Mutating a minibinder against a DUF3024 domain-containing protein

The target was a DUF3024 domain-containing protein from Pseudomonadota.

Target sequence: MNIPDFTDSELWVVRSTLKERYGKEIEPQLADTEVVTGNDTGGMAWCPTLFWSAKGANFTIVKVGPKRYRAYFYYHPEHQLGTGIDSYDEIGDCVISVLQVEADHIRKQKISTDQNPAKTDGSPDKPDTSPLFWGD

Starting binder: SRKIYRAELTFTIDDGETITRIVRVSVEDDKESYVIFWLEGKLYVIEITAELRAEVIEKGEEIQ

Computed backbone of the complex, before any changes:
Amino acid sequence: MNIPDFTDSELWVVRSTLKERYGKEIEPQLADTEVVTGNDTGGMAWCPTLFWSAKGANFTIVKVGPKRYRAYFYYHPEHQLGTGIDSYDEIGDCVISVLQVEADHIRKQKISTDQNPAKTDGSPDKPDTSPLFWGD
Amino acid sequence: SRKIYRAELTFTIDDGETITRIVRVSVEDDKESYVIFWLEGKLYVIEITAELRAEVIEKGEEIQ
Repeated sequence: MNIPDFTDSELWVVRSTLKERYGKEIEPQLADTEVVTGNDTGGMAWCPTLFWSAKGANFTIVKVGPKRYRAYFYYHPEHQLGTGIDSYDEIGDCVISVLQVEADHIRKQKISTDQNPAKTDGSPDKPDTSPLFWGD
Repeated sequence: SRKIYRAELTFTIDDGETITRIVRVSVEDDKESYVIFWLEGKLYVIEITAELRAEVIEKGEEIQ
């Protein structure tokens, strides 16, 4: 199966979203990634990929079909993390999701390292933080 | 314009070890590109530098 390259529109969406997320232009780098195909031919397929790094995190968006995208991030090459969704049919949803999941991951790690163990007050005050911001 | 090659390349990885793999390489004029693969539980992201690009063009098989 021949997977088409990223279109100019797809690239523009990614660049625009990265600029919004980080406040500066980050150029996604073109790559080719060896992935396990959905067809179990015992083989691997090479997929067009966008790669970038920001604030100590590394990201990939892998195009696994026409309008089918997966996204991952990692801090160490031995442990790659996904978004919790198998694939996306719009690249805008894909890039927003991976950036939000990474931001949430960092926030959860800060909470874990700063909390005393298991102290819960019974007060039901709820935080009103909107997820539309990147969680910085 | 972008051309796609299949090439057998030898890479030096983080601990000085070399590996040889058949990879797909995208080549555009004056642009860097990368190949990404898993080996032994580790993700490798390897830049195709000018020297590797020249090797790809010289010895690889153009497939697109």

All structures and outcomes here were predicted by computation, and none was measured.

Round 1. R21K and its neighbouring loop were changed as R21->K + V23->P. In the starting binder, R21 formed a salt bridge with target E34, and V23 lay against target W46. The variant outperformed the start in silico and became the reference. K21 kept the bridge and packed against both target residues, P23 stayed on target W46, and binder I22 and R24 gained contacts. Proline may have steadied the loop, though neither mutation was tested alone.

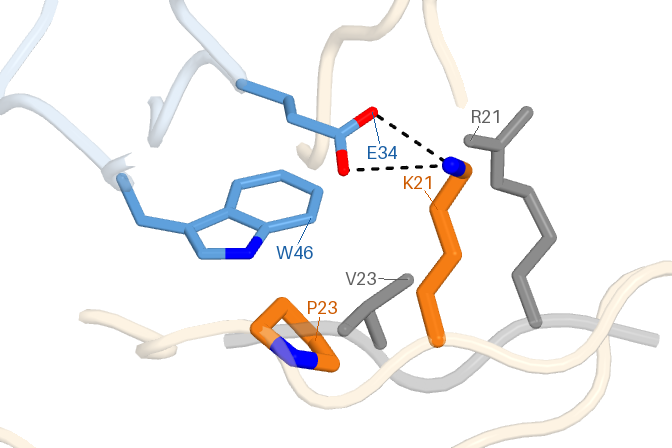
R21->K + V23->P beside target E34 and W46, with old side chains gray, new ones orange and target residues blue. Each close-up shows one of several predicted models, with close polar atoms joined by dashes; the text follows the consensus of the predictions, so the two can differ.

Round 2. P23->I + R24->Y + Y34->F changed the proline on target W46, an arginine paired with target D5 and D32, and a tyrosine on target Q29 and A31. It ranked worse than the reference. I23 and F34 preserved their contacts, but Y24 touched only target W46, making position 24 the likeliest cause.

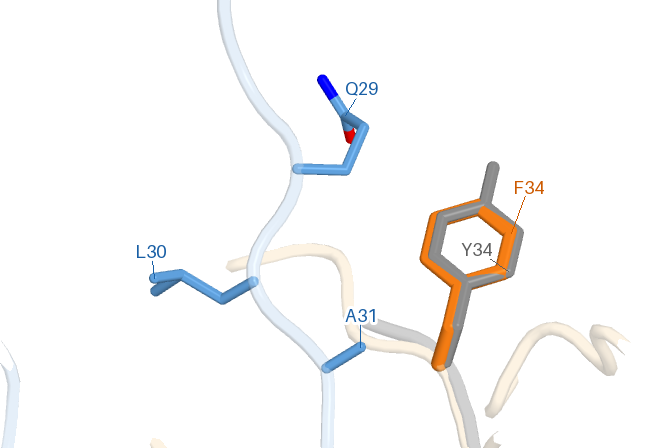
Y34->F beside target Q29, L30 and A31.

Round 3. In E32->D + I36->Y, the glutamate had grazed target Q29 and L30, while the isoleucine covered target A31 and T33 from a strand paired with the target's backbone. The result was far worse. D32 hydrogen-bonded to target Q29 and Y36 reached target T60 and Y74, but binder Y34 lost its backbone bond to target L30. The bulky ring may have strained the pairing.

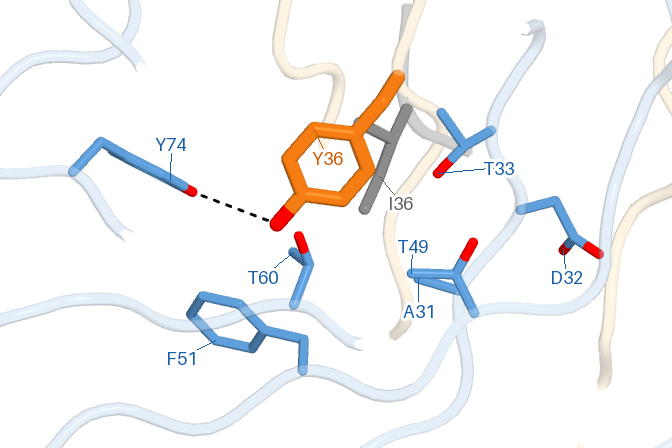
I36->Y among target A31, T33, T60 and Y74.

Round 4. I4->V + R24->Y + V35->I altered side chains touching target D5, D32 and W46, respectively. The design underperformed in silico. V4 nearly lost target D5, I35 stayed on target W46, and Y24 again gave up both aspartates, suggesting that tyrosine suited this acidic patch poorly.

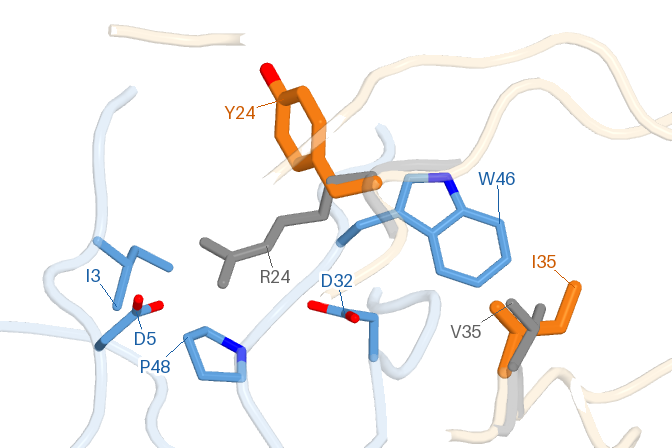
R24->Y + V35->I near target D5, D32 and W46.

Round 5. I22->V + R24->Q + L43->M replaced a loop residue backbone-bonded to target W46, the same arginine, and a leucine on target Y74 and P77. The ranking was essentially unchanged, and the reference stayed. V22 kept its bond, Q24 hydrogen-bonded to target D32, and M43 added target Q80. A neutral hydrogen-bond donor could apparently serve at 24, unless the other mutations compensated.

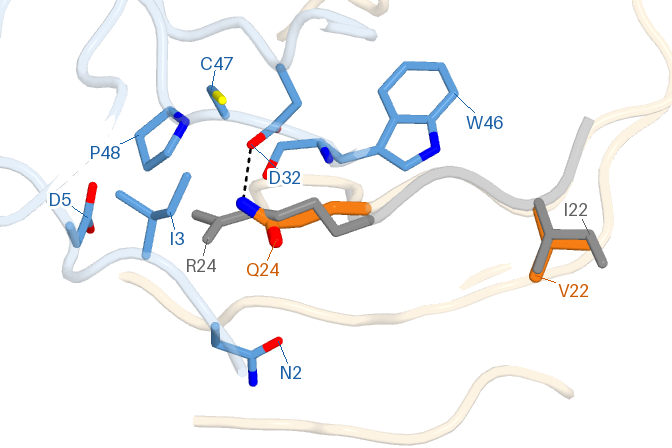
R24->Q + I22->V near target D5, D32 and W46.

Round 6. F37->I + W38->K replaced aromatics resting on target W46 and E78. This pair ranked worse. I37 only skimmed target W46, K38 scarcely reached target Q80, and binder I36 lost its backbone bond to target E34. The rings probably helped seat this end of the strand.

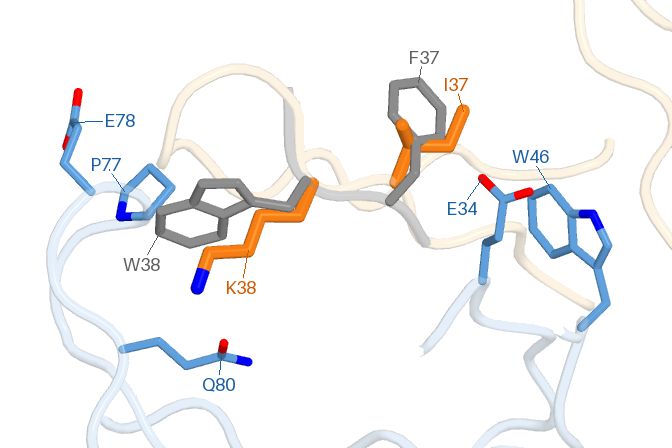
F37->I + W38->K near target W46, E78 and Q80.

Round 7. R24->V + L43->D changed the arginine at target D5 and D32 and the leuco-sized nonpolar contact on target Y74 and P77. It underperformed badly in silico, and the binder could not be placed reliably. Losing polar bonds and putting a carboxylate against a nonpolar surface were both plausible causes.

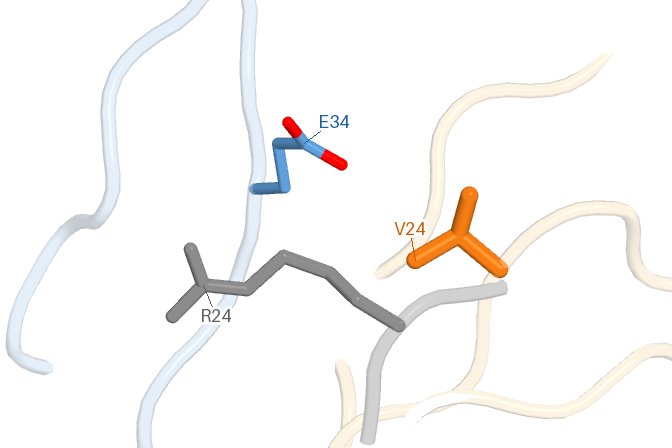
R24->V near target E34, with the old binder overlaid on the new pose.

Round 8. I22->D + S26->T involved the loop residue bonded to target W46 and a serine hydrogen-bonded to target D32. The variant ranked better and became the reference. T26 kept serine's bonds and added packing on target L30, whereas D22 lost its backbone bond. Threonine's extra methyl may have helped, but its effect was not isolated.

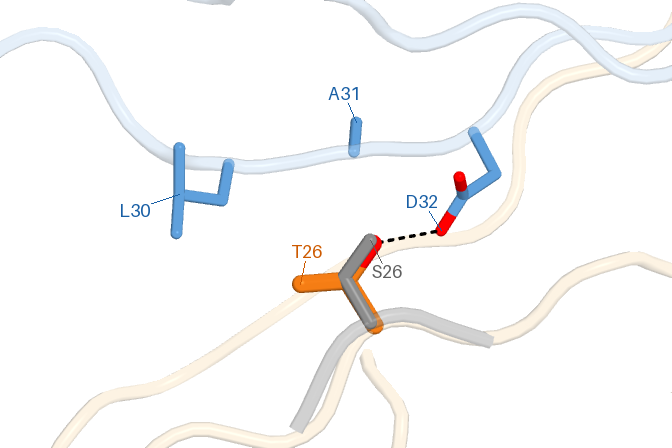
S26->T beside target L30, A31 and D32.

Round 9. S33->F + I36->Y + G41->R enlarged the isoleucine on target A31 and T33 and two loop residues, one brushing target L30 and the other target P77 and E78. It ranked far worse, with no dependable binding arrangement. Y36, shared with round 3, was a suspect, although either loop mutation could have contributed.

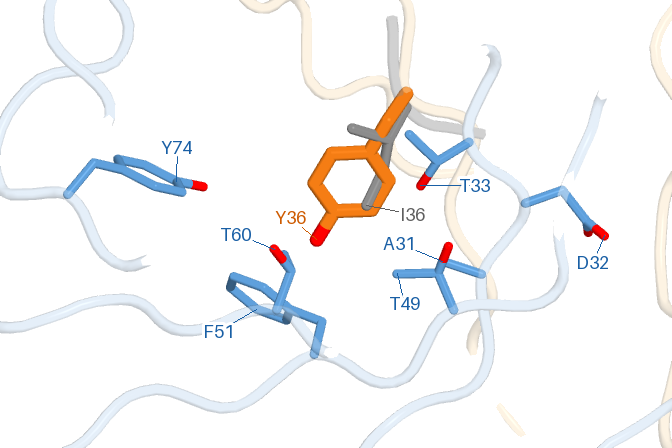
I36->Y among target A31, T33, F51 and Y74.

Round 10. Before V25->W + F37->E, the valine had only brushed target D32, and the phenylalanine had leaned on target W46. The design ranked far below the reference, and its placement was uncertain. Glutamate was presumably a poor partner for the target's indole, and W25 may have been too large.

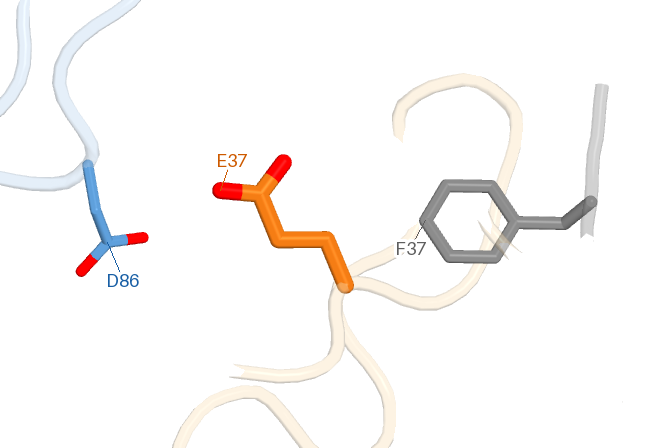
F37->E near target D86, with the old binder overlaid on the new pose.

Round 11. R2->I + Y34->E replaced an arginine paired with target D5 and the ring covering target Q29 and A31. The variant underperformed heavily in silico. No trustworthy complex emerged, perhaps because a charge pair and aromatic packing were removed together.

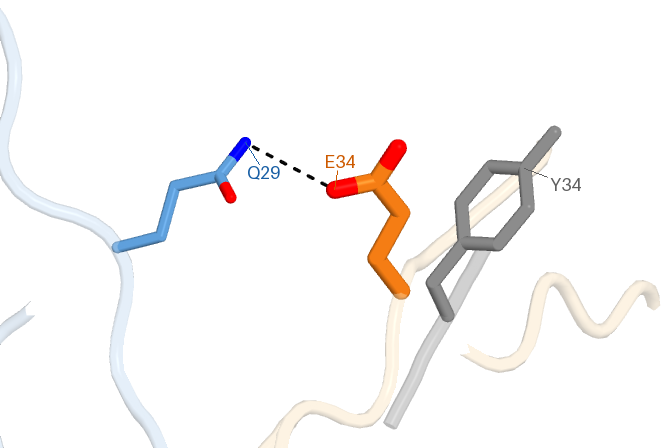
Y34->E near target Q29, with the old binder overlaid on the new pose.

Round 12. K21->M + Y34->F + V45->A changed the lysine bridging to target E34, the same tyrosine, and a valine on target F51. It ranked worse. M21 retained only target W46, and A45 no longer reached target F51, although binder F34 and I36 now did. The missing salt bridge or smaller side chain may have outweighed that gain.

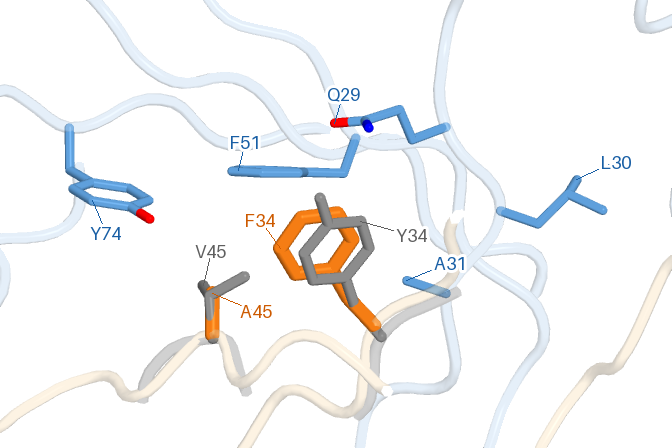
Y34->F + V45->A near target Q29, A31 and F51.

Round 13. I36->M + V45->R + L52->Q altered the isoleucine on target A31 and T33, the valine on target F51, and a helix residue without steady target contact. It outperformed the reference in silico and replaced it. M36 extended to target T60, R45 kept target F51 while hydrogen-bonding to target Q29, and Q52 stayed off the interface. Long, flexible side chains probably fitted this surface well. Binder Y34 lost its backbone bond to target L30 here too, so that loss alone was unlikely to explain round 3.

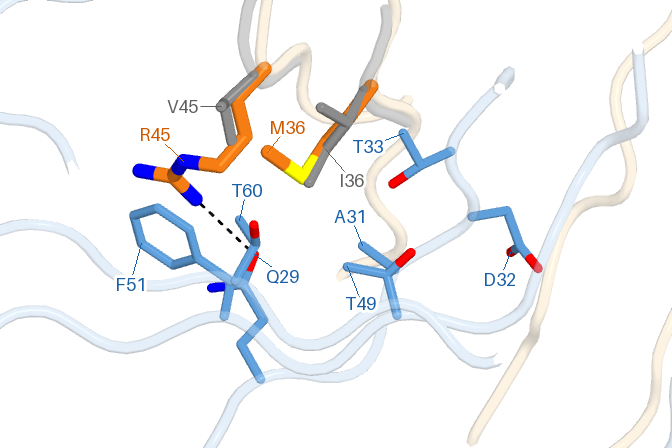
I36->M + V45->R among target Q29, T33, F51 and T60.

Round 14. D22->V + R24->V changed an aspartate grazing target W46 and the arginine spanning target D32, W46 and P48. The ranking was far worse, and the binder had no reliable position. Since V22 had been tolerated in round 5, the short, nonpolar V24 was the likelier cause.

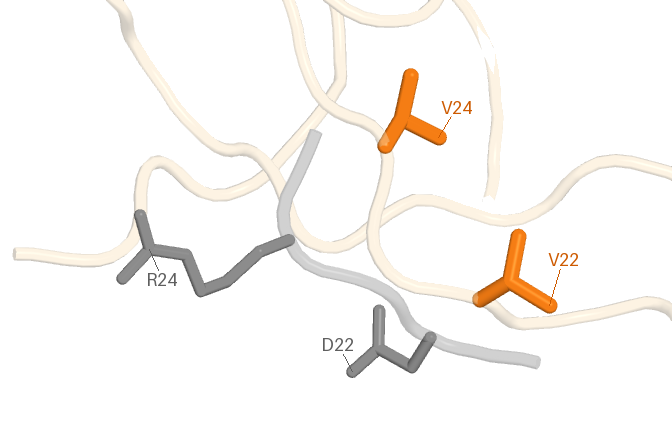
D22->V + R24->V, with the old binder overlaid on the new pose and no target residue near enough to draw.

Round 15. V25->E + E28->D + R45->E affected residues near target D32, on target L30, and bonded to target Q29, respectively. It underperformed by a wide margin in silico. D28 kept its packing, E45 moved its hydrogen bond to target Y74, and E25 sat close to target D32, suggesting charge repulsion.

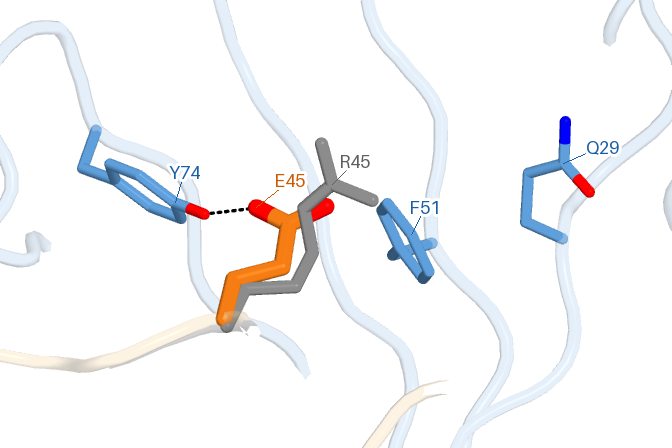
R45->E beside target Q29, F51 and Y74.

Round 16. K21->Q + R24->Y replaced the salt-bridge partners of target E34 and D32. The design ranked far worse and adopted another pose. Q21 touched target W46, while Y24 bonded to target D5 and D32 and packed nearby. Those contacts apparently could not make up for both lost charge pairs.

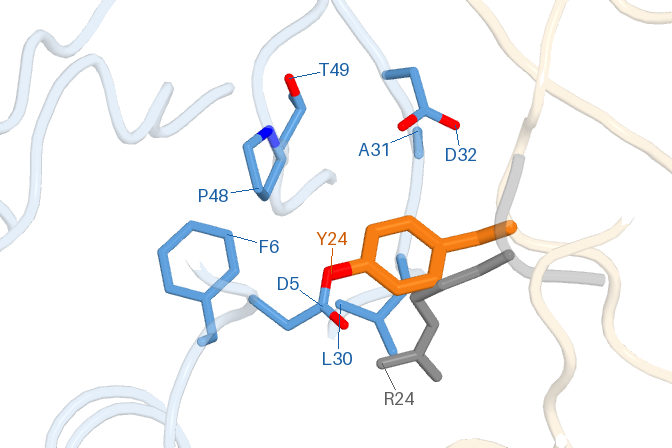
R24->Y near target D5, L30, D32 and P48, with the old binder overlaid on the new pose.

Round 17. V25->N + V35->R substituted valines that skimmed target D32 and packed against target W46. This ranked far worse. N25 remained marginal, and R35 left target W46 for a salt bridge with target D32, while binder R2, E28 and K31 lost contacts. Nonpolar packing at 35 seemed more valuable than another charge pair.

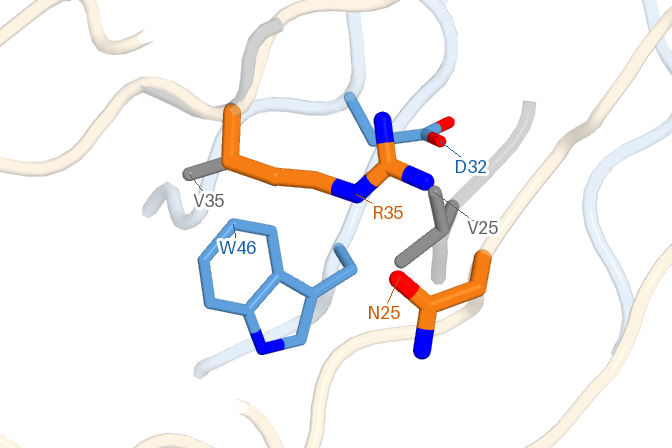
V25->N + V35->R beside target D32 and W46.

Round 18. P23->S + K42->N changed the proline on target W46 and a lysine lying along target P77 and E78. It underperformed sharply in silico. The binder shifted, with S23 brushing target W12 and N42 against target W134. Reduced packing at either original site may have allowed the move.

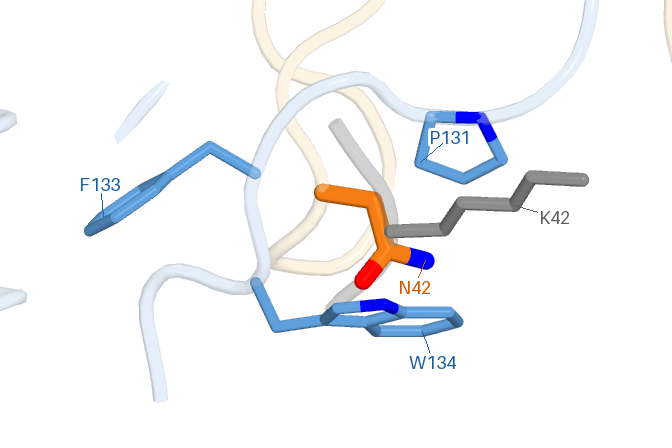
K42->N near target P131, F133 and W134, with the old binder overlaid on the new pose.

Round 19. D22->N + P23->A changed the loop residues that grazed and packed against target W46. The variant ranked level with the reference and was not kept. N22 made a backbone bond to that tryptophan and A23 still covered it, though binder F37 lost contact. Proline therefore appeared dispensable when another nonpolar residue took its place.

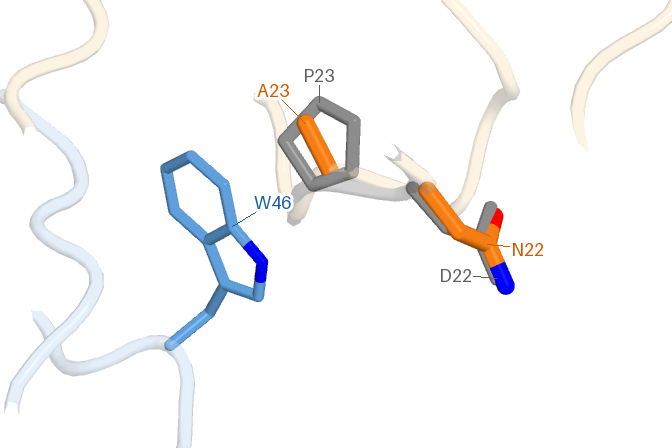
D22->N + P23->A beside target W46.

The best design came from round 13 and carried R21->K + I22->D + V23->P + S26->T + I36->M + V45->R + L52->Q. It ranked far better than the start, and its interface was predicted with confidence.

Final binder: SRKIYRAELTFTIDDGETITKDPRVTVEDDKESYVMFWLEGKLYRIEITAEQRAEVIEKGEEIQ

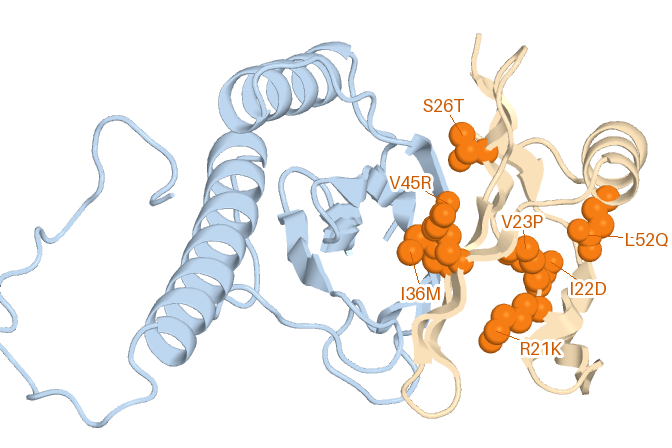
The final complex, with the target pale blue, the binder pale orange and side chains that differ from the start as orange spheres.

The predictions favored a binder strand paired with the backbone of target D32 and E34 through positions 34 and 36, with an aromatic at 34 and methionine or isoleucine at 36. Binder R2, R24 and K21 matched the acidic target residues D5, D32 and E34, supported by a hydroxyl at 26, and glutamine was tolerated at 24 in one combination. Target W46 was best served by nonpolar side chains at 23, 35 and 37. Binder W38, K42 and a leucine or methionine at 43 covered the region around target P77 and Q80, while R45 spanned target Q29 and F51.

The predictions disfavored designs with valine or tyrosine at 24, tyrosine at 36, arginine at 35, or acidic residues at 25, 34, 37, 43 or 45. Because every round combined mutations, these single-position preferences remained inferences.